# Substitutions in a minibinder against an archaeal Mut7-C RNAse domain-containing protein

The target was a Mut7-C RNAse domain-containing protein from Archaea.

Target sequence (possibly one domain of the protein): MLGKLATYLRMCGYDAAYALDRGVEADGAVLDLARAEDRTLLTRDVRLAERAGRSLLLTEREPVDRLRELADAGLALDLDERPSRCGRCNGRVERVPGDDESPDYAPDPSETPQWRCTACGQVFWRGSHWDRVRETLVGIEPEE

Starting minibinder sequence: NPVSKAIQKLNEIYWDLLLSDDLSEEEEMEEFDERYEELKKEIGEYDEKLEKLYDKLYEELKKGLAKDFYDDAFIKPKQ

Predicted complex (target, then binder):
């Protein structure tokens, strides 16, 4: 599991990646990746944000405060009712059949709808943490 | 059955802490340890599978918390 901000964004359906997870660290490589993949750069680095073709400068340190900054900048933050992205690895997820096996940490798929990441195998469902995220996202909606 | 429920609860606690913004890194790690100790008391016995899951999730939580402080991120528009 790798970071709160990307996890929130993935739960909202975004393809969200961290630079170091993609094997890039140097500013030029970060900018090249963002351009090559047509991505918006999210950074606390003013100089890097100014050099990027499309960027959002994040001034807060806490993830929920950063989500508020993104919402204020116009990013839609609606929790996916049917998960589409793996919160752990950014892979795509698929619905698990009710008669399929599931990991020990997951509930019975015949009783609880769940989704499995096709890349890393992580299983997700709408549990108490899902309800917590929904409440958090409602609380950060833009004030317009 | 009790061990299986404890494993499910531990996973839920992990996600709750990962997605919480109310606690510092040290407080989150301490809370995770406290909740694990409570689960051990509830089942009343040692379980190697539960402990291995706790150890794994502890390291993942710690790594996840550090990442938000050090790493630039990228997003694509929704499809």

Every structure and outcome below is a computed prediction, and none came from a measurement.

1. The first round made E12N, D16N and I75Y in the starting design, the initial parent. Predicted binding was reduced. In the parent, binder Glu12 and Asp16 only grazed the target, whereas Ile75, on the binder's strand, nestled against target Ala16, Leu42 and Leu75. Tyrosine may have been too bulky or polar for that hydrophobic patch, but the variant could not be placed reliably on the target, so the cause stayed uncertain.

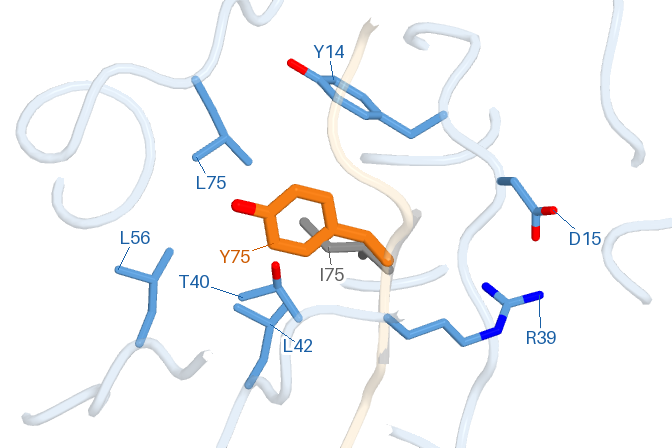
I75Y is shown near target Tyr14, Leu42 and Leu75, with the old side chain gray, the new one orange and target residues blue. Throughout, dashed lines are the polar contacts of just the one model drawn; the text counts only contacts that most of the models share.

2. With L18E, F74Y and K78T, predicted binding was essentially unchanged, and the parent was kept. Binder Glu18, in the first helix, gained a hydrogen bond to target Thr7. On the strand, Tyr74 preserved most of phenylalanine's contacts and bonded to the backbone of target Val30. In the binder's tail, Thr78 exchanged contacts with target Cys12 and Tyr14 for bonds to Gly13, Asp15 and Arg85. Losses elsewhere, including binder Glu60's salt bridge to target Arg88, may have offset these gains.

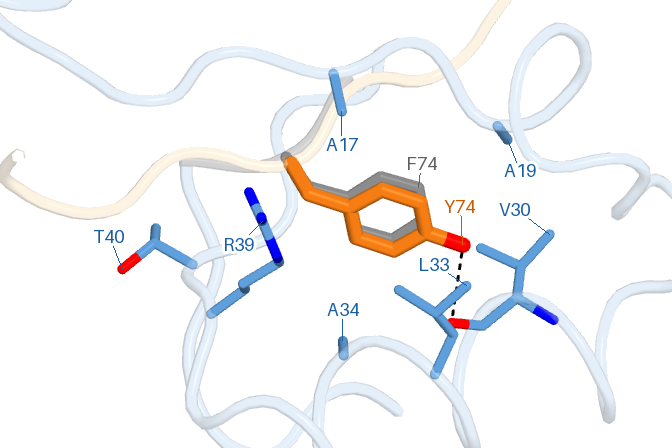
F74Y is shown with target Val30, Leu33, Ala34 and Arg39.

3. D16Q, G64V and D71I together left predicted binding about the same and were not adopted. Binder residue 16 remained peripheral, while Val64 in the third helix settled against target Gly3 and Lys4. In the loop before the strand, Ile71 removed a negative charge near target Asp21 but gave up hydrogen bonds to the backbone of target Ala19 and Leu20, plausibly an even trade.

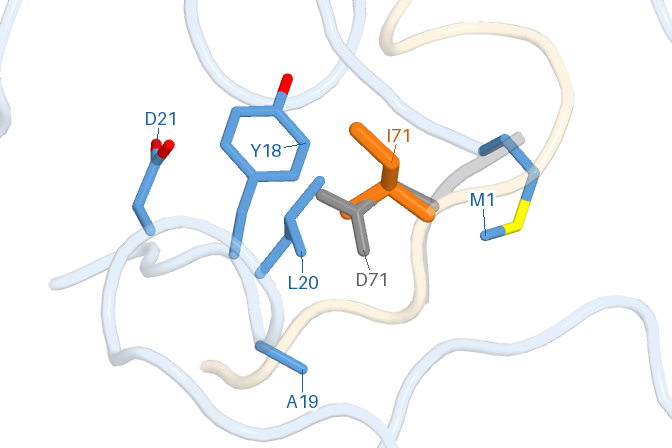
D71I appears beside target Tyr18, Ala19, Leu20 and Asp21.

4. Pairing L18E with K49Y reduced predicted binding. This time binder Glu18 merely brushed target Lys4 and Thr7, as leucine had. In the third helix, Tyr49 still touched target Asp104 but could not replace lysine's salt bridge to it. Losing that charge pair was a likely cost, although it was not tested alone.

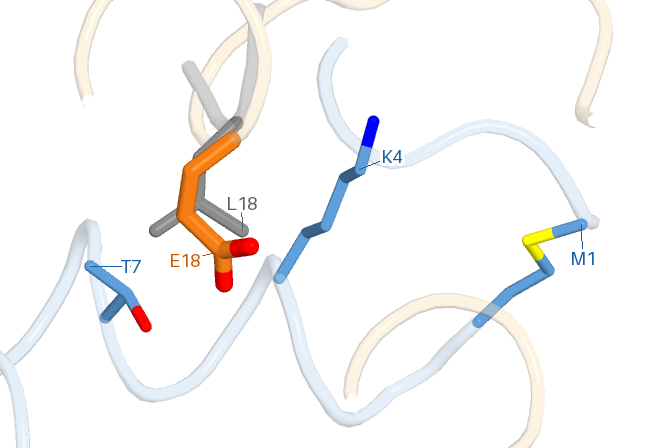
L18E is drawn with target Met1, Lys4 and Thr7.

5. L18Q, A73F and P77V came next, and predicted binding fell. Binder Gln18 hydrogen-bonded to target Thr7, and Val77 in the tail made only slight contact. On the strand, Phe73 kept alanine's backbone bond to target Leu42 and reached further, to target Leu2, Leu5, Ala6 and Leu9. Neighboring binder Phe74 lost contact with target Tyr18, but overall the contacts did not explain the decline.

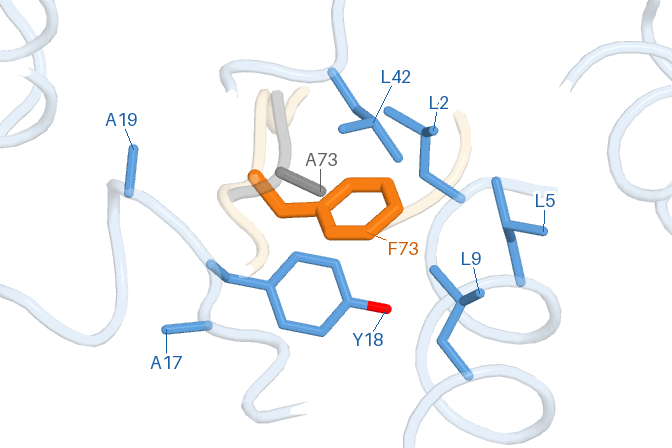
A73F is shown among target Leu2, Leu5, Leu9, Tyr18 and Leu42.

6. The combination of W15M and A73W lowered predicted binding. In the parent's first helix, Trp15 lay against target Phe124 and His129, while the small binder Ala73 sat by target Tyr18 and Leu42. Removing the broad ring at one site or forcing one into the other could have hurt. The modelled complex was too uncertain to reveal the new contacts.

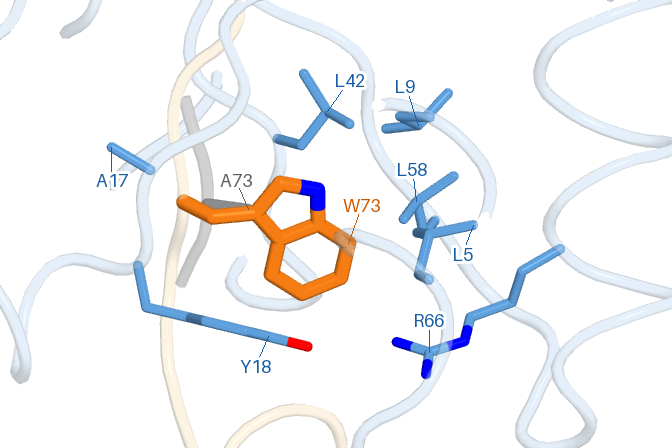
A73W appears with target Leu5, Leu9, Tyr18 and Leu42.

7. After K56Q and I75P, predicted binding was reduced. The first substitution removed a positive charge from the third helix near target Arg88, which in principle should relieve repulsion. Binder Ile75, however, had shared a backbone hydrogen bond with target Thr40, and proline, lacking an amide hydrogen, often disrupts strand pairing. That explanation remained tentative because no dependable binding arrangement emerged.

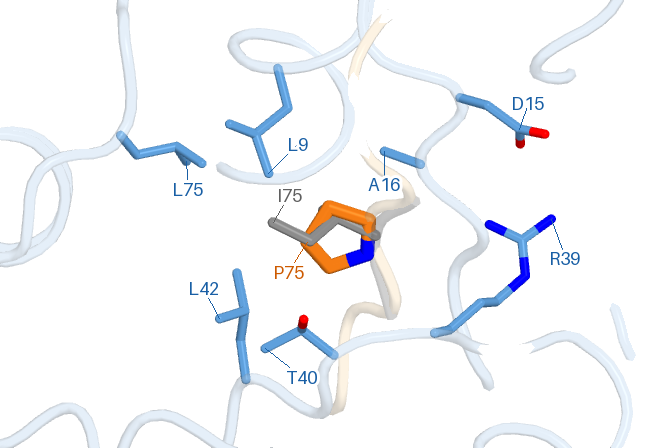
I75P is drawn near target Ala16, Thr40, Leu42 and Leu75.

8. Q8M and K78F weakened predicted binding. In the first helix, binder Gln8 had rested on target Tyr105 and bonded to the backbone of Ala106, whereas methionine only skimmed that loop. Binder Phe78 stayed against target Gly13 and Tyr14 but lost lysine's bond to the Cys12 backbone. Both substitutions removed a polar partner for the target's main chain, which may account for the result.

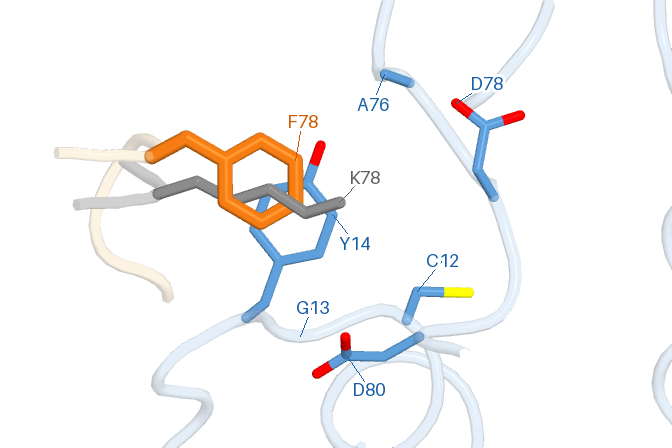
K78F is shown beside target Cys12, Gly13 and Tyr14.

9. D21P and F69D improved predicted binding, and this variant became the parent. In the loop after the first helix, binder Pro21 kept the contact with target Val64 while removing a negative charge near target Glu62. Proline may also have stiffened the loop. In the third helix, binder Asp69 lost phenylalanine's contact with target Arg61 and its backbone bond to Arg44. Relief of repulsion was the more obvious explanation, but neither substitution was tested separately.

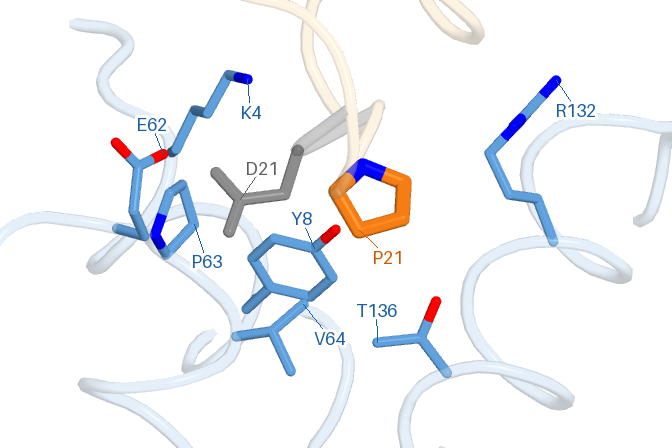
D21P appears near target Glu62, Pro63 and Val64.

10. On the new parent, D72G, F74S and I75V reduced predicted binding. Just before the strand, binder Gly72 lost aspartate's hydrogen bond to target Thr43. Ser74 gave up phenylalanine's hydrophobic contacts, including target Val30, Leu33 and Ala34, and binder Val75 shifted toward target Tyr14 and Leu42. All three positions kept their backbone pairing, suggesting a cost in side-chain contacts or flexibility.

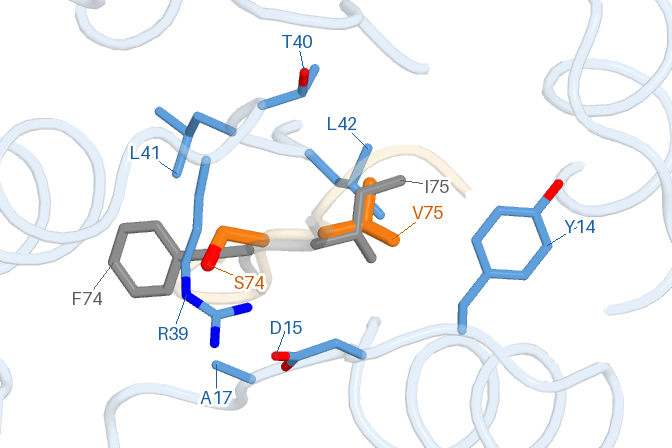
F74S and I75V are drawn with target Tyr14, Ala17, Arg39 and Leu42.

11. When D72G and F74S were made without the valine substitution, predicted binding was greatly reduced. Binder Gly72 again lost the bond to target Thr43, while Ser74 formed hydrogen bonds with target Arg39. Glycine may have loosened the approach to the strand. Comparison with round 10 suggested that Val75 had softened the loss in this setting, for reasons the contacts left unclear.

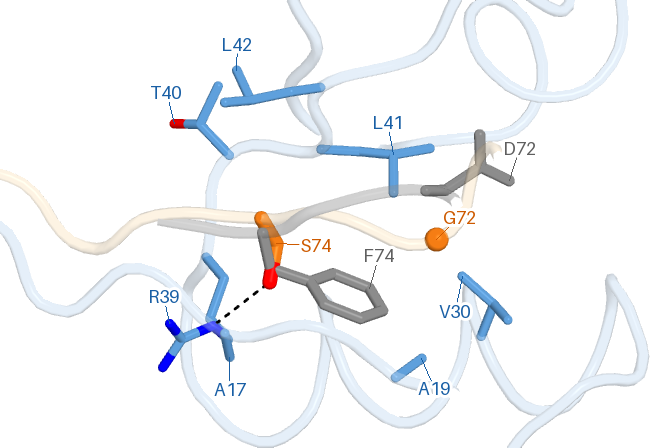
F74S and D72G are shown with target Ala17, Ala19, Val30 and Arg39.

12. Q8F with G64H cut predicted binding sharply. Binder Phe8 met target Trp125 in place of Tyr105 and Ala106, losing glutamine's bond to the target backbone, as methionine had in round 8. Binder His64 bonded to target Thr7, but its neighbor Leu65 lost target Lys4, and binder Trp15 and Leu18 lost target Leu2. Either larger side chain might have unsettled the helices.

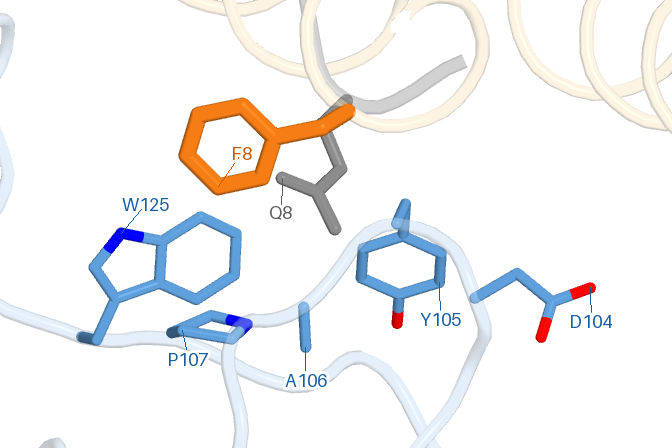
Q8F appears beside target Tyr105, Ala106 and Trp125.

13. Introducing S20E and D71E reduced predicted binding. Binder Glu20, in the loop after the first helix, kept its backbone bond to target Lys4 and added a salt bridge to Arg132. Binder Glu71, though, lost aspartate's hold on target Tyr18, Ala19 and Leu20. Isoleucine had lost the same hydrogen bonds without a net penalty in round 3, so retaining the charge without those bonds may have been the problem.

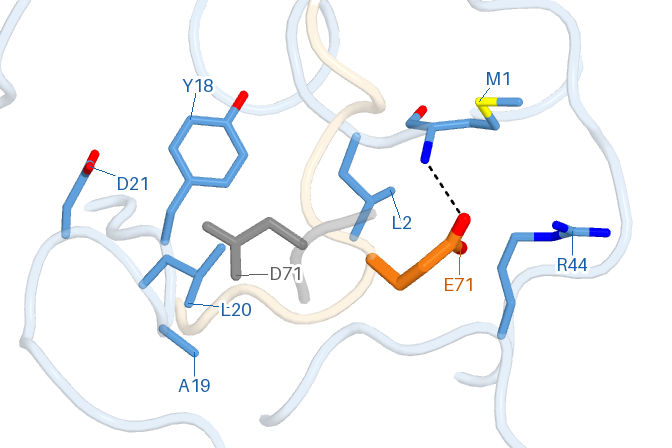
D71E is drawn with target Tyr18, Ala19, Leu20 and Asp21.

14. F74S and I75V left predicted binding effectively unchanged, so the parent stayed. Binder Ser74 hydrogen-bonded to target Arg39, perhaps compensating for the missing ring, and Val75 found hydrophobic partners in target Leu9, Tyr14, Ala16 and Leu42. This variant differed from that of round 10 only in retaining binder Asp72, which pointed to D72G as the harmful substitution there.

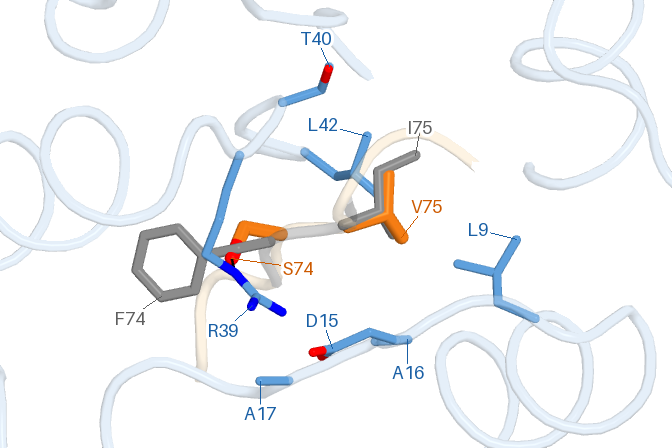
F74S and I75V appear with target Leu9, Ala16, Arg39 and Leu42.

15. P21E and D72H brought a large reduction in predicted binding. Binder Glu21 still touched target Val64 but restored a negative charge and removed proline's rigidity. Binder His72 kept the bonds to target Ala19 and Thr43 and added contacts with Val30, Leu41 and Leu48, while the binder's first helix lost contacts with target Leu2 and Met11. Either substitution could have been responsible, and a bond to Thr43 was evidently no guarantee.

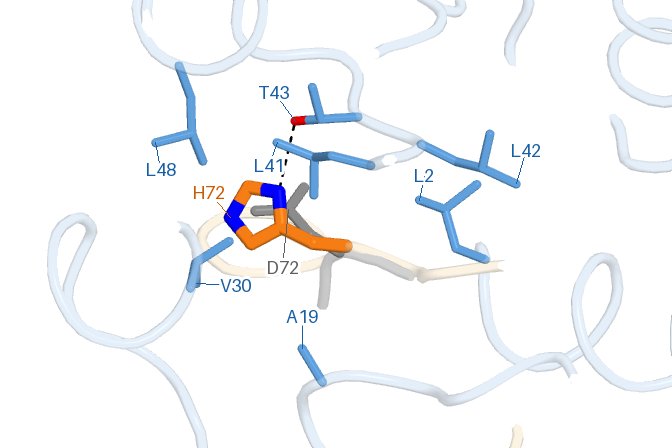
D72H is shown among target Val30, Leu41, Thr43 and Leu48.

16. With I7A, D72G and I75V, predicted binding declined. In the first helix, the shorter Ala7 still reached target Tyr105 but no longer Asp104. Binder Val75 retained its backbone pairing and hydrophobic surroundings, while Gly72 again lacked the bond to target Thr43. The result fitted the earlier cost of glycine, with a possible contribution from alanine.

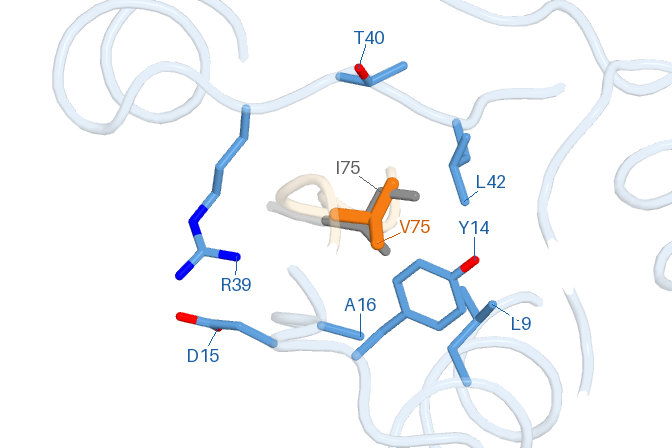
I75V is drawn near target Leu9, Tyr14, Thr40 and Leu42.

17. G64H, D68Q and F74S together reduced predicted binding. Binder His64 found no stable partner, and Ser74 again bonded to target Arg39. In the third helix, Asp68 had hydrogen-bonded to target Tyr18 and the backbone of Lys4 and Leu5, whereas glutamine moved to target Met1 and Gly3. Aspartate suits the exposed amides at the start of a helix, so losing this cap on the target was a plausible cause, though His64 may also have contributed.

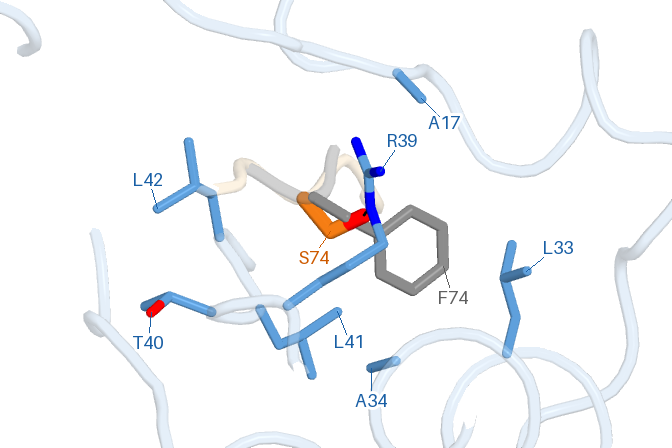
F74S appears with target Leu33, Ala34, Arg39 and Leu41.

18. S4K, Y14F and F74S together improved predicted binding and were carried forward. In the first helix, binder Lys4 made only glancing contact with target Asp104, although their opposite charges may have helped. Binder Phe14 kept tyrosine's contact with the nonpolar target Leu2 while shedding the hydroxyl. Ser74 bonded to target Arg39 and touched Leu41. Since no earlier variant containing serine there had improved, the helix substitutions may have contributed, but their shares could not be separated.

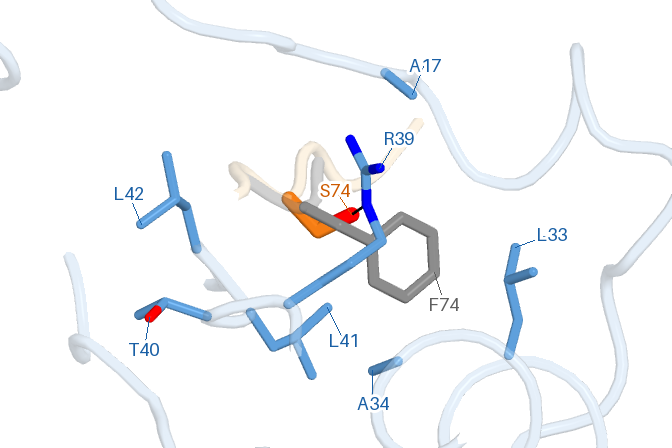
F74S is shown beside target Ala17, Arg39, Thr40 and Leu41.

19. Against this parent, L23F, A73L and I75M left predicted binding about level and were not kept. In a binder loop, Phe23 gained contacts with target Lys4, Glu62 and Pro63. Binder Leu73 extended to target Leu5, Ala6, Ala16 and Ala17, and Met75 retained most of isoleucine's partners. Meanwhile, binder Asp72 lost its bond to target Thr43 and came near the like-charged target Asp27, possibly cancelling the gains.

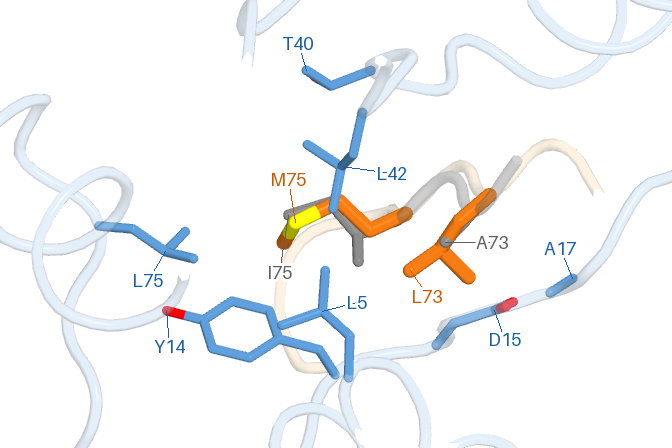
I75M and A73L are drawn with target Leu5, Tyr14, Leu42 and Leu75.

The best design was the one from round 18, carrying S4K, Y14F, D21P, F69D and F74S. Its predicted binding was greatly improved over the start, and its interface was modelled with confidence.

Final sequence: NPVKKAIQKLNEIFWDLLLSPDLSEEEEMEEFDERYEELKKEIGEYDEKLEKLYDKLYEELKKGLAKDDYDDASIKPKQ

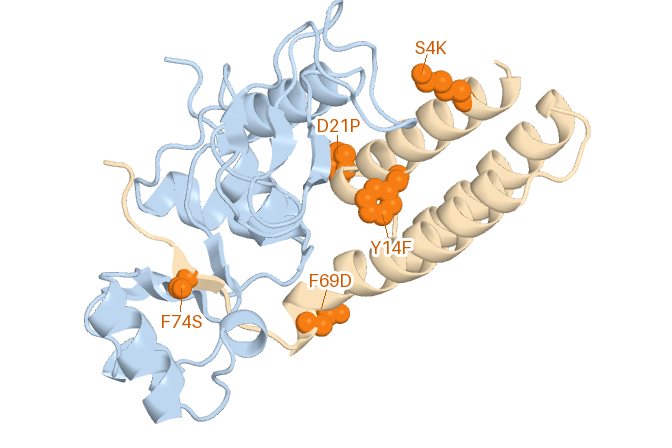
The whole final complex is shown with the target pale blue, the binder pale orange and the side chains that differ from the start as orange spheres.

For this target, the predictions favored a binder whose residues 72 to 76 paired their backbone with target Ala19, Leu42, Ala17, Thr40 and Asp15. Along this stretch of the binder, they favored aspartate at 72, bonded to target Thr43, and alanine at 73, where leucine was tolerated. Position 74 accepted either an aromatic ring or a serine bonded to target Arg39. Position 75 suited a medium-sized hydrophobic side chain such as isoleucine, valine or methionine.

Elsewhere, the favored design set binder Ile7 against target Tyr105, Phe14 and Leu18 against target Leu2, Trp15 against target Phe124 and His129, and Leu19 against target Tyr8 and Met11. Its polar Gln8, Asp68, Asp71 and Lys78 bonded to the target's backbone, and its Glu28, Lys49, Glu60 and Lys67 met opposite charges. Binder Pro21 and Asp69 were favored as a pair, as were Lys4, Phe14 and Ser74 as a group.

The predictions argued most directly against glycine at binder position 72. On the weaker evidence of combined substitutions, they also disfavored aromatic rings at 73, proline or tyrosine at 75, nonpolar residues at 8, histidine at 64, an acid at 21, and the replacements tried for Trp15, Lys49 and Asp68. Filling more space was not enough to improve predicted binding, and preserving well-placed hydrogen bonds and compatible charges appeared the better guide.